# Shaping a nanobody against bacterial ribonuclease P protein

We begin with a 119-residue nanobody (VHH) that has no well-defined placement on its target, the protein component of bacterial ribonuclease P. The structures here are models, so every effect on binding is a prediction too.

Target sequence: MARLTFRNEERIRKRADFQRISRVGAKIQTPHFRVTICPNGLSHSRLGVTVGKKIGSAVQRNRVKRLVREFFRLNKDALPGSSDLLVMAREGAGSLNFWQVSEELKGLFRGR

Starting nanobody: QVQLQESGGGLVQAGGSLRLSCAASGSIFRILFMGWYRQAPGKLRELVAAIFGNGYITYADSVKGRFTISRDNAKNTVYLQMNSLKAEDTAVYYCNAVVQQRGRLINYWGQGTQVTVSS

This is the structural model for those sequences.
């Protein structure tokens, strides 16, 4: 299997996990996203993406999800340890292209 | 920039205790969480314990009840008290800090400290 896939085990799926991460995880805002990060103790990082109806049409919302998932596939090894990453779209996210999403989110994951 | 200085590792008999320390420089940084990971030879690095800026604490199941993480806010230092040590706790222990600076998350790691638990 190619290393660039977004595997099922890399998805945050349980409602309880979403709720726990949202309540206790470290929160950072960017212009178009709210990002929550939480150490998970697993062998791999996981991603959850939330795009509310206010962001746009179903097509726009699915595109935002796809772009954030693409970012995660390409950058997941830069996350601290093994972490759960919860990304919530904010106003204006529906109009971003991949480069804009990628540059905005890459800024969160500089290893120093 | 932030540097993490680890100390407290060493050789200890099973059932014994060690206390690890990790000091972060820079009181002007917003530390989102700090914690400890460990890696045994041939194994993947795993979370041991972490403490968040808001005081929330999480532990790996394998160490819960035996290890205690704490923080001295005045010193920007976290501690890992490791009690009832077992051979399977043998690993290099790494301090980790995730820091927010100018809207960016910056991930810092220490160089690691060896913990060896003998039978």
């Amino acid at each position: 299997m190619a290393r660039l896939t977004f595997r099922n085990e890399e998805r945050i799926r349980k409602r309880a996990d979403f709720q726990r991460i949202s309540r206790v995880g470290a929160k950072i805002q960017t212009p178009h996203f709210r990002v929550t990060i939480c150490p998970n103790g697993l062998s791999h990082s996981r991603l959850g993406v939330t795009v509310g109806k206010k962001i746009g049409s179903a097509v726009q919302r699915n595109r935002v999800k796809r772009l954030v998932r693409e970012f995660f596939r390409l950058n997941k090894d830069a996350l601290p340890g093994s972490s759960d990453l919860l990304v919530m779209a904010r106003e204006g996210a529906g109009s971003l292209n991949f480069w804009q999403v990628s540059e905005e989110l890459k800024g969160l994951f500089r290893g120093r | 920039q932030v540097q993490l200085q680890e100390s407290g590792g060493g050789l200890v008999q099973a059932g014994g205790s060690l206390r690890l320390s990790c000091a972060a420089s820079g009181s002007i940084f917003r530390i989102l969480f700090m914690g400890w990971y460990r890696q045994a030879p041939g194994k993947l690095r795993e979370l041991v314990a972490a403490i968040f800026g808001n005081g929330y604490i999480t532990y790996a199941d394998s160490v819960k009840g035996r290890f205690t993480i704490s923080r001295d806010n005045a010193k920007n230092t976290v501690y890992l008290q490791m009690n009832s040590l077992k051979a399977e706790d043998t690993a290099v222990y790494y301090c980790n800090a995730v820091v927010q600076q100018r809207g960016r998350l910056i991930n810092y790691w220490g160089q690691g400290t060896q913990v060896t638990v003998s039978s």

Residues are numbered sequentially along each chain, without an antibody numbering scheme. Each step makes one edit to the template, the best design so far. CDR1, CDR2 and CDR3 are the nanobody's variable loops.

## 1. What does I106M do?

I106, in CDR3, has no assignable partners while the nanobody's placement is uncertain. With methionine, predicted affinity is essentially unchanged. The placement stays unresolved, and we keep the starting template.

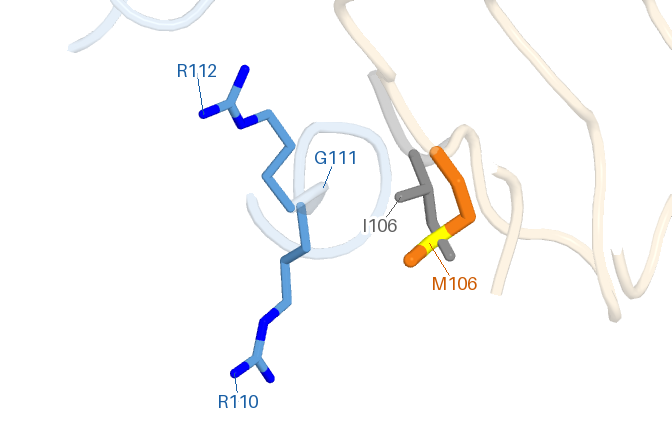
I106M near target R110, G111 and R112, with the old side chain gray, the new one orange and target residues blue. In every panel, a dashed line is a polar contact in that particular model; the text counts only contacts that most of the models share.

## 2. How does F33W fare?

F33, in CDR1, likewise has no reliable contacts. The modelled interface improves, and the edit enters the template. The nanobody now settles into place, with W33 against the target's A26, I37, C38 and P39. The larger ring probably covers enough of this mostly nonpolar patch to anchor it.

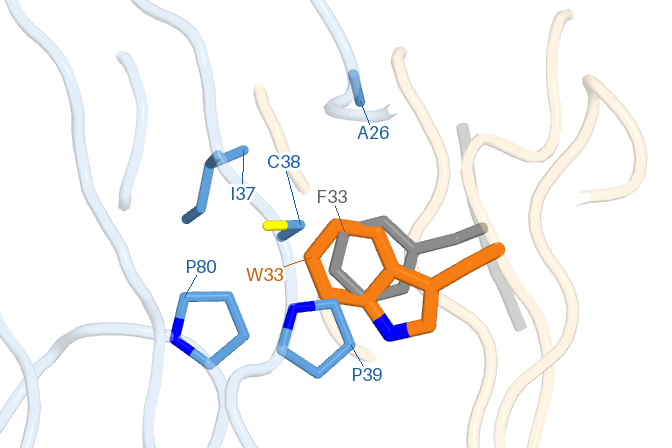
F33W with target A26, I37, C38, P39 and P80.

## 3. What about I106M on this template?

I106 now grazes target R110. The predicted effect is neutral, so isoleucine stays. Methionine rests against target G111, but a glycine near the chain's end probably offers little to bury.

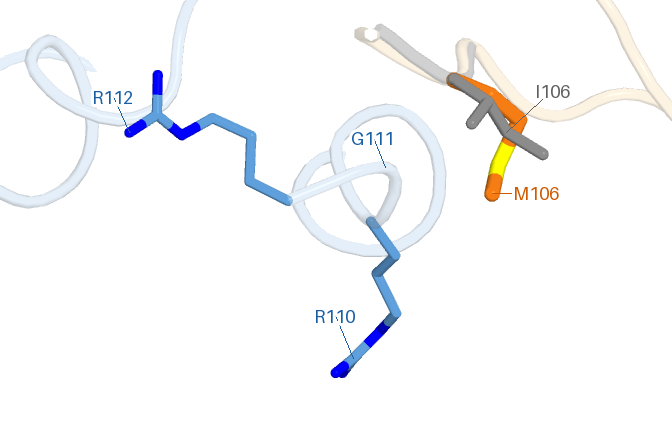
I106M with target R110, G111 and R112.

## 4. What happens with Q101R?

Q101, in CDR3, makes no lasting contact with the target. Predicted affinity holds level, and the template stands. Arginine finds no partner either, which may explain the indifference, although binder L47 picks up target N40.

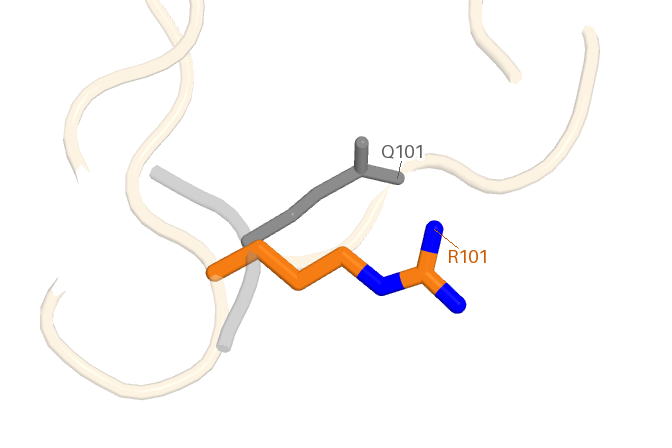
Q101R, with no target residue close enough to draw.

## 5. Does N54T matter?

N54, in CDR2, brushes target R23 and V24. The modelled interface is about as good as before, and we retain asparagine. Threonine has no consistent contact, while binder L47 again meets target N40. The original touch was probably too light to be missed.

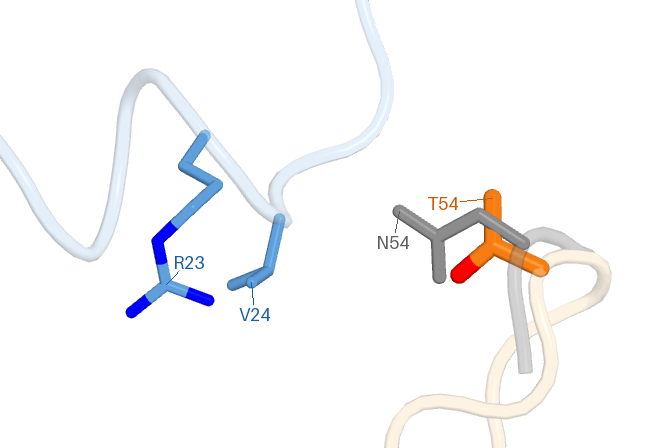
N54T with target R23 and V24.

## 6. Where does R30D lead?

R30, in CDR1, has no stable partner on the target. The edit is predicted to diminish binding and is dropped. With aspartate, the nanobody's placement becomes uncertain again. An acid might seem suited to so basic a target, and the contacts do not explain the loss.

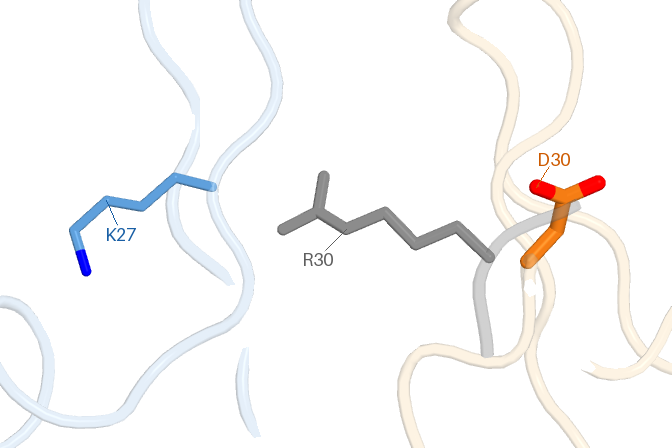
R30D with target K27.

## 7. What would R104Y change?

R104, in CDR3, sits near target R110, positive beside positive. Predicted affinity hardly moves, leaving the template as it is. Tyrosine lies against target G107 and R110, and binder L105 gains a backbone hydrogen bond with R110, but W33 loses target A26. The gains and the loss may offset each other.

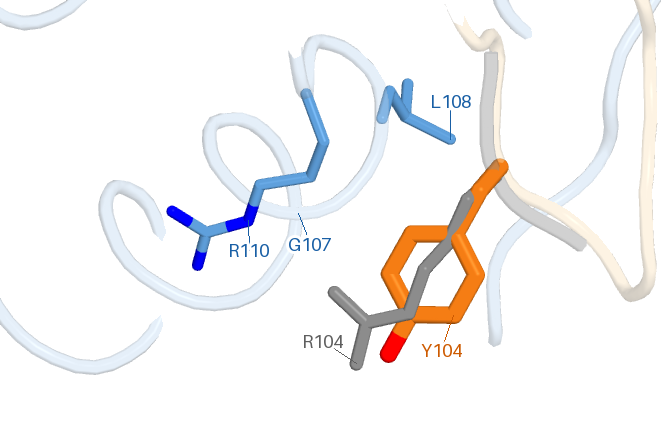
R104Y with target G107, L108 and R110.

## 8. And I106V?

I106 has only its glancing contact with target R110. The predicted effect is negligible, and the edit is set aside. Valine skims the same residue. With three hydrophobic side chains performing alike, this position looks peripheral.

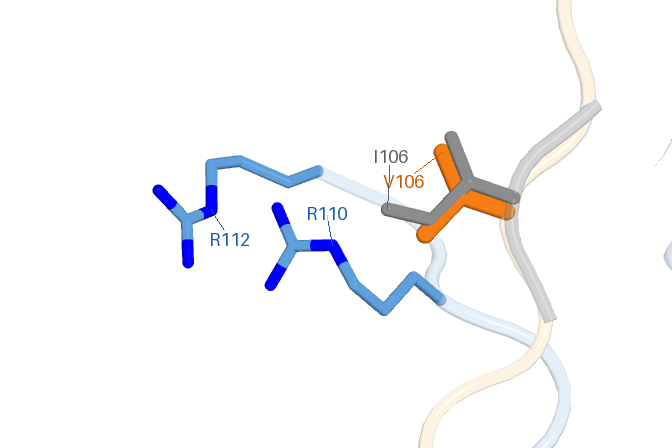
I106V with target R110 and R112.

## 9. What comes of N107Q?

Binder N107, in CDR3, lightly touches target P80 and R112. Predicted affinity rises, and glutamine joins W33 in the template. Q107 lies against P80, so its extra methylene probably supplies the reach to meet the proline ring properly.

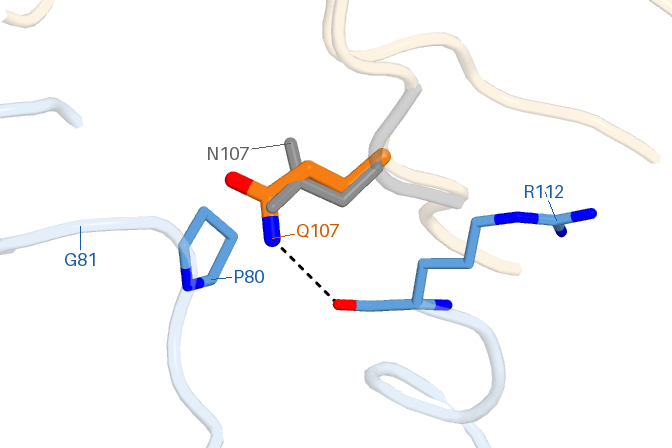
N107Q with target P80, G81 and R112.

## 10. How does Y56R play out?

Y56, in CDR2, leans on target V24. The modelled interface neither improves nor deteriorates appreciably, so tyrosine remains. Arginine keeps V24 and adds target R23, but also brings two positive charges together. Repulsion may cancel the added contact.

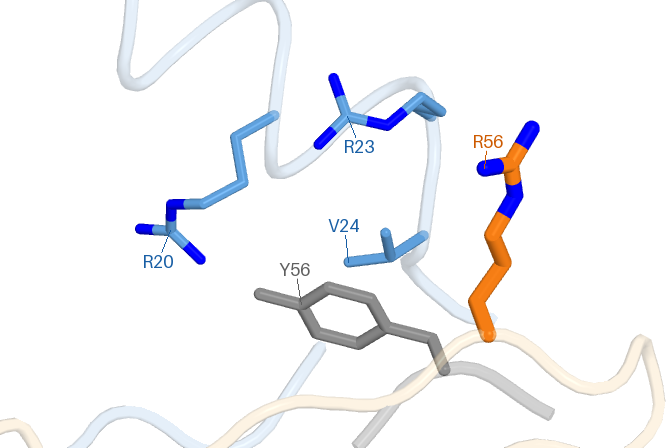
Y56R with target R20, R23 and V24.

## 11. What follows from F52L?

F52, in CDR2, rests on target C38 and P39. Predicted affinity is much higher, and the edit is carried forward.

Leucine contacts target G25 and P39, and its neighbours gain partners. Binder A50 reaches P39, N54 hydrogen-bonds to the backbone of target V24, and Y56 hydrogen-bonds to target R20. Meanwhile, W33 loses target A26 and binder L47 loses P39. A smaller side chain that still fills the space probably lets the whole loop seat more closely.

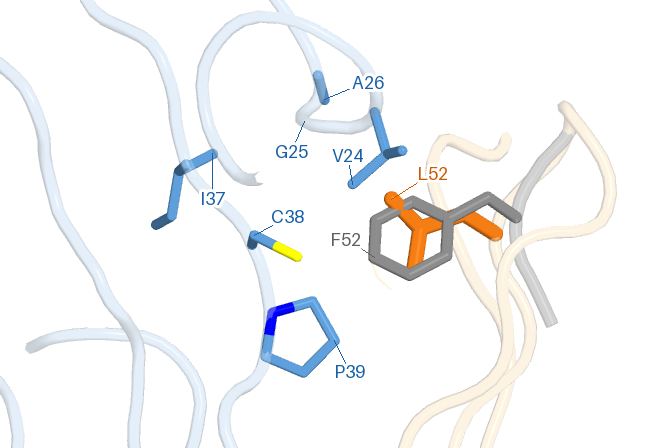
F52L with target V24, G25, A26, I37, C38 and P39.

## 12. What does L105I do?

L105, in CDR3, nestles against target I28, I37 and F109 and shares a backbone hydrogen bond with L108. Predicted affinity stays about the same, and leucine is kept. Isoleucine preserves all these contacts, suggesting that either shape fits. Elsewhere, binder R30 hydrogen-bonds to the backbone of target K27, W33 gains target C38, and binder T58 loses its packing against P39.

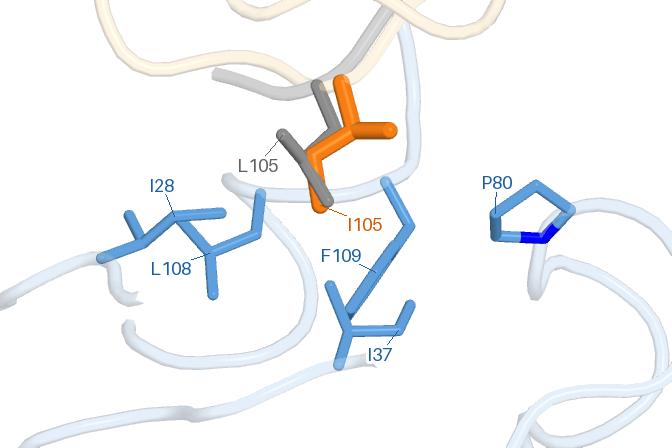
L105I with target I28, I37, P80, L108 and F109.

## 13. How about L32F?

L32, in CDR1, contacts target A26. The predicted effect is neutral, and the template is unaltered. Phenylalanine extends to target I28, while W33 gains C38 and binder L47 meets target S82. The contacts do not explain why this broader coverage earns nothing.

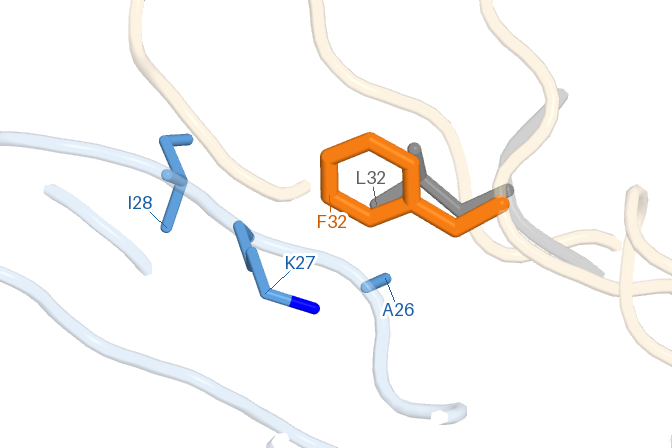
L32F with target A26, K27 and I28.

## 14. Does Y59N make a difference?

Y59, in CDR2, just reaches target G41. Modelled binding is much the same, so tyrosine stays. Asparagine makes the same faint contact, suggesting that the ring contributes little.

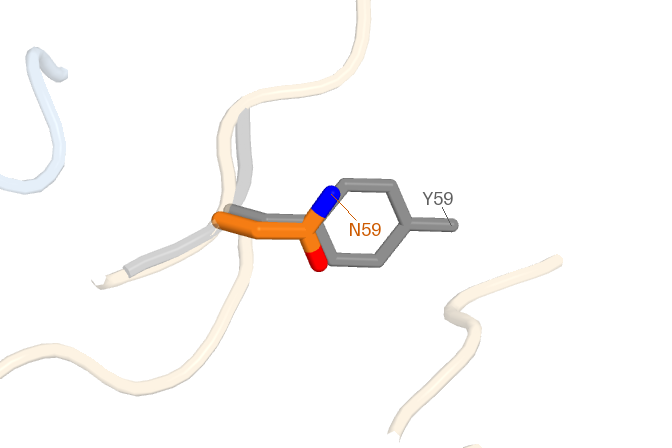
Y59N, with no target residue close enough to draw.

## 15. What happens with T58V?

T58, in CDR2, sits against target P39 and N40 and hydrogen-bonds to the P39 backbone. Predicted affinity is steady, and we keep threonine. Similarly shaped valine touches both residues without the hydrogen bond, while binder Q100 loses target I28. The hydroxyl appears dispensable.

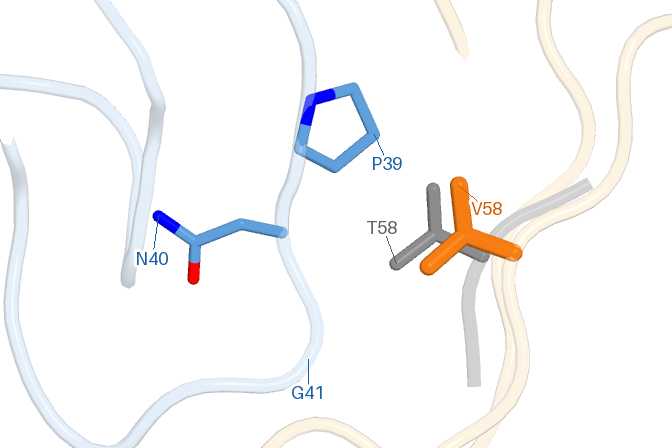
T58V with target P39, N40 and G41.

## 16. Where does Y56W take us?

Y56 now hydrogen-bonds to target R20 and contacts V24 and C38. There is no clear predicted effect, and the template holds. Tryptophan lies against R20 and V24, giving up the hydrogen bond and C38, and binder Q100 loses target I28. A broad ring against arginine may compensate.

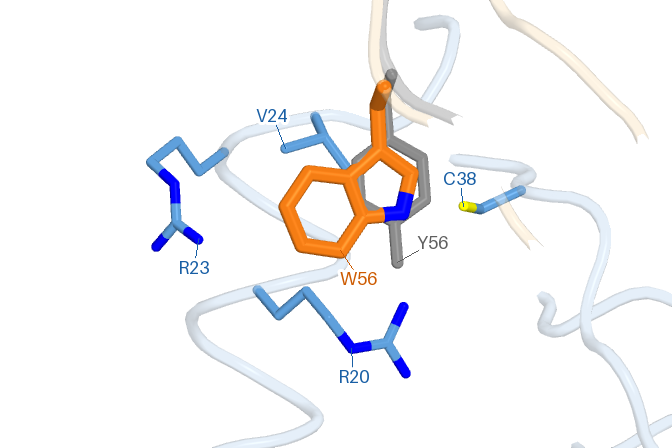
Y56W with target R20, R23, V24 and C38.

## 17. What about L105F?

L105 occupies the patch formed by target I28, I37 and F109, with its backbone bonded to L108. Predicted affinity is comparable, so the edit is not adopted. Phenylalanine keeps these interactions and also presses against L108, as does binder R104, while binder L47 reaches target S82. The patch seems to accept several hydrophobic shapes without rewarding bulk.

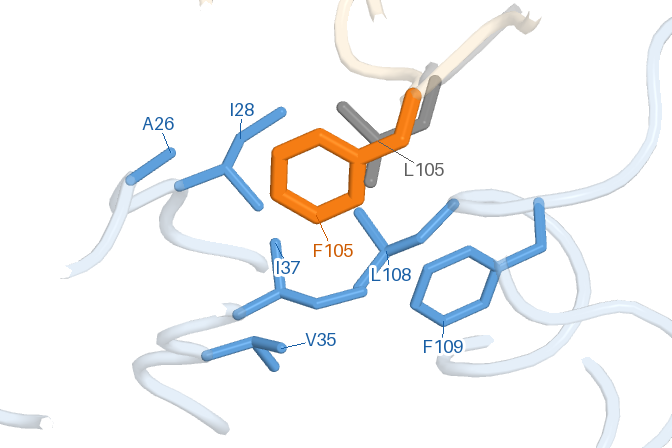
L105F with target A26, I28, V35, I37, L108 and F109.

## 18. How does T58I fare?

T58 touches target P39 and N40 and hydrogen-bonds to the former's backbone. The modelled interface is no better or worse overall, and threonine remains. Isoleucine keeps only the packing against P39. W33 gains target C38, but binder A50 loses P39, and Y56 loses both C38 and its bond to R20. Those lost contacts may individually matter little.

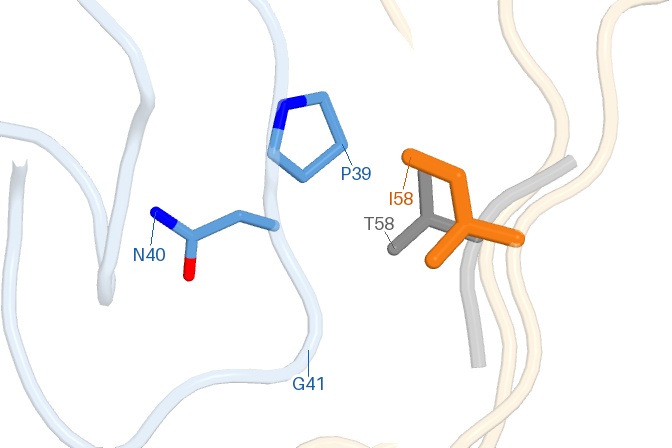
T58I with target P39, N40 and G41.

## 19. What would L52P change?

L52 fits against target G25 and P39. Predicted affinity falls sharply, and leucine is retained. Proline makes no lasting target contact, and Y56 loses target C38 and its bond to R20. W33 gains C38, while binder R104 comes near the like charge of target R110. Proline is probably too short to fill leucine's place, and its constrained backbone may distort CDR2.

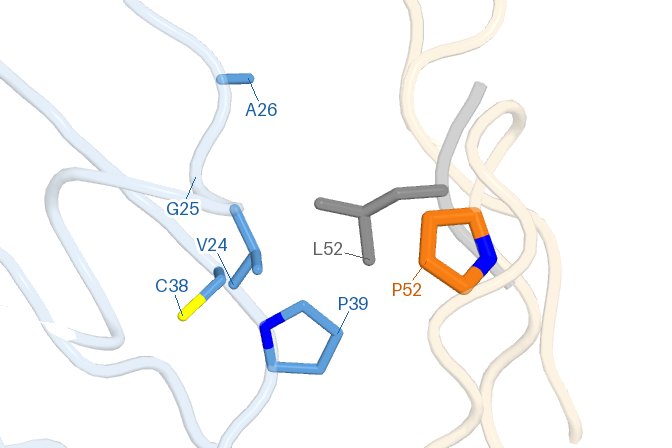
L52P with target V24, G25, A26, C38 and P39.

## What does this target want from a binder?

The best design carries F33W, N107Q and F52L. Its predicted binding is far better than the start's, though the modelled interface is only moderately certain.

Final nanobody: QVQLQESGGGLVQAGGSLRLSCAASGSIFRILWMGWYRQAPGKLRELVAAILGNGYITYADSVKGRFTISRDNAKNTVYLQMNSLKAEDTAVYYCNAVVQQRGRLIQYWGQGTQVTVSS

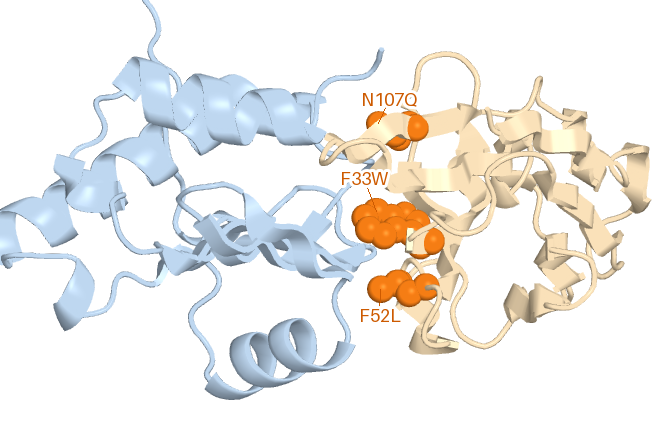
The whole final complex, with the target pale blue, the binder pale orange and side chains that differ from the start as orange spheres.

The predictions favor covering the largely nonpolar surface around target I37, P39 and P80. That means a large aromatic, tryptophan, at binder position 33 to span all three, a medium-sized aliphatic, leucine, at 52 against G25 and P39, and glutamine's reach at 107 toward P80. Around them, binder A50 meets P39, V98 meets P80, and framework Y37 meets G81.

Binder position 105 covers target I28, I37 and F109, with leucine, isoleucine and phenylalanine serving equally in the models. Binder N54, Y56 and T58 add hydrogen bonds, but those from 56 and 58 appear replaceable, and the edits tried at 32, 59, 101, 104 and 106 bring no predicted benefit.

The predictions argue against proline or bulky phenylalanine at binder position 52, and against aspartate at 30, however basic the target. They favor a close fit at a few positions over simply adding contacts.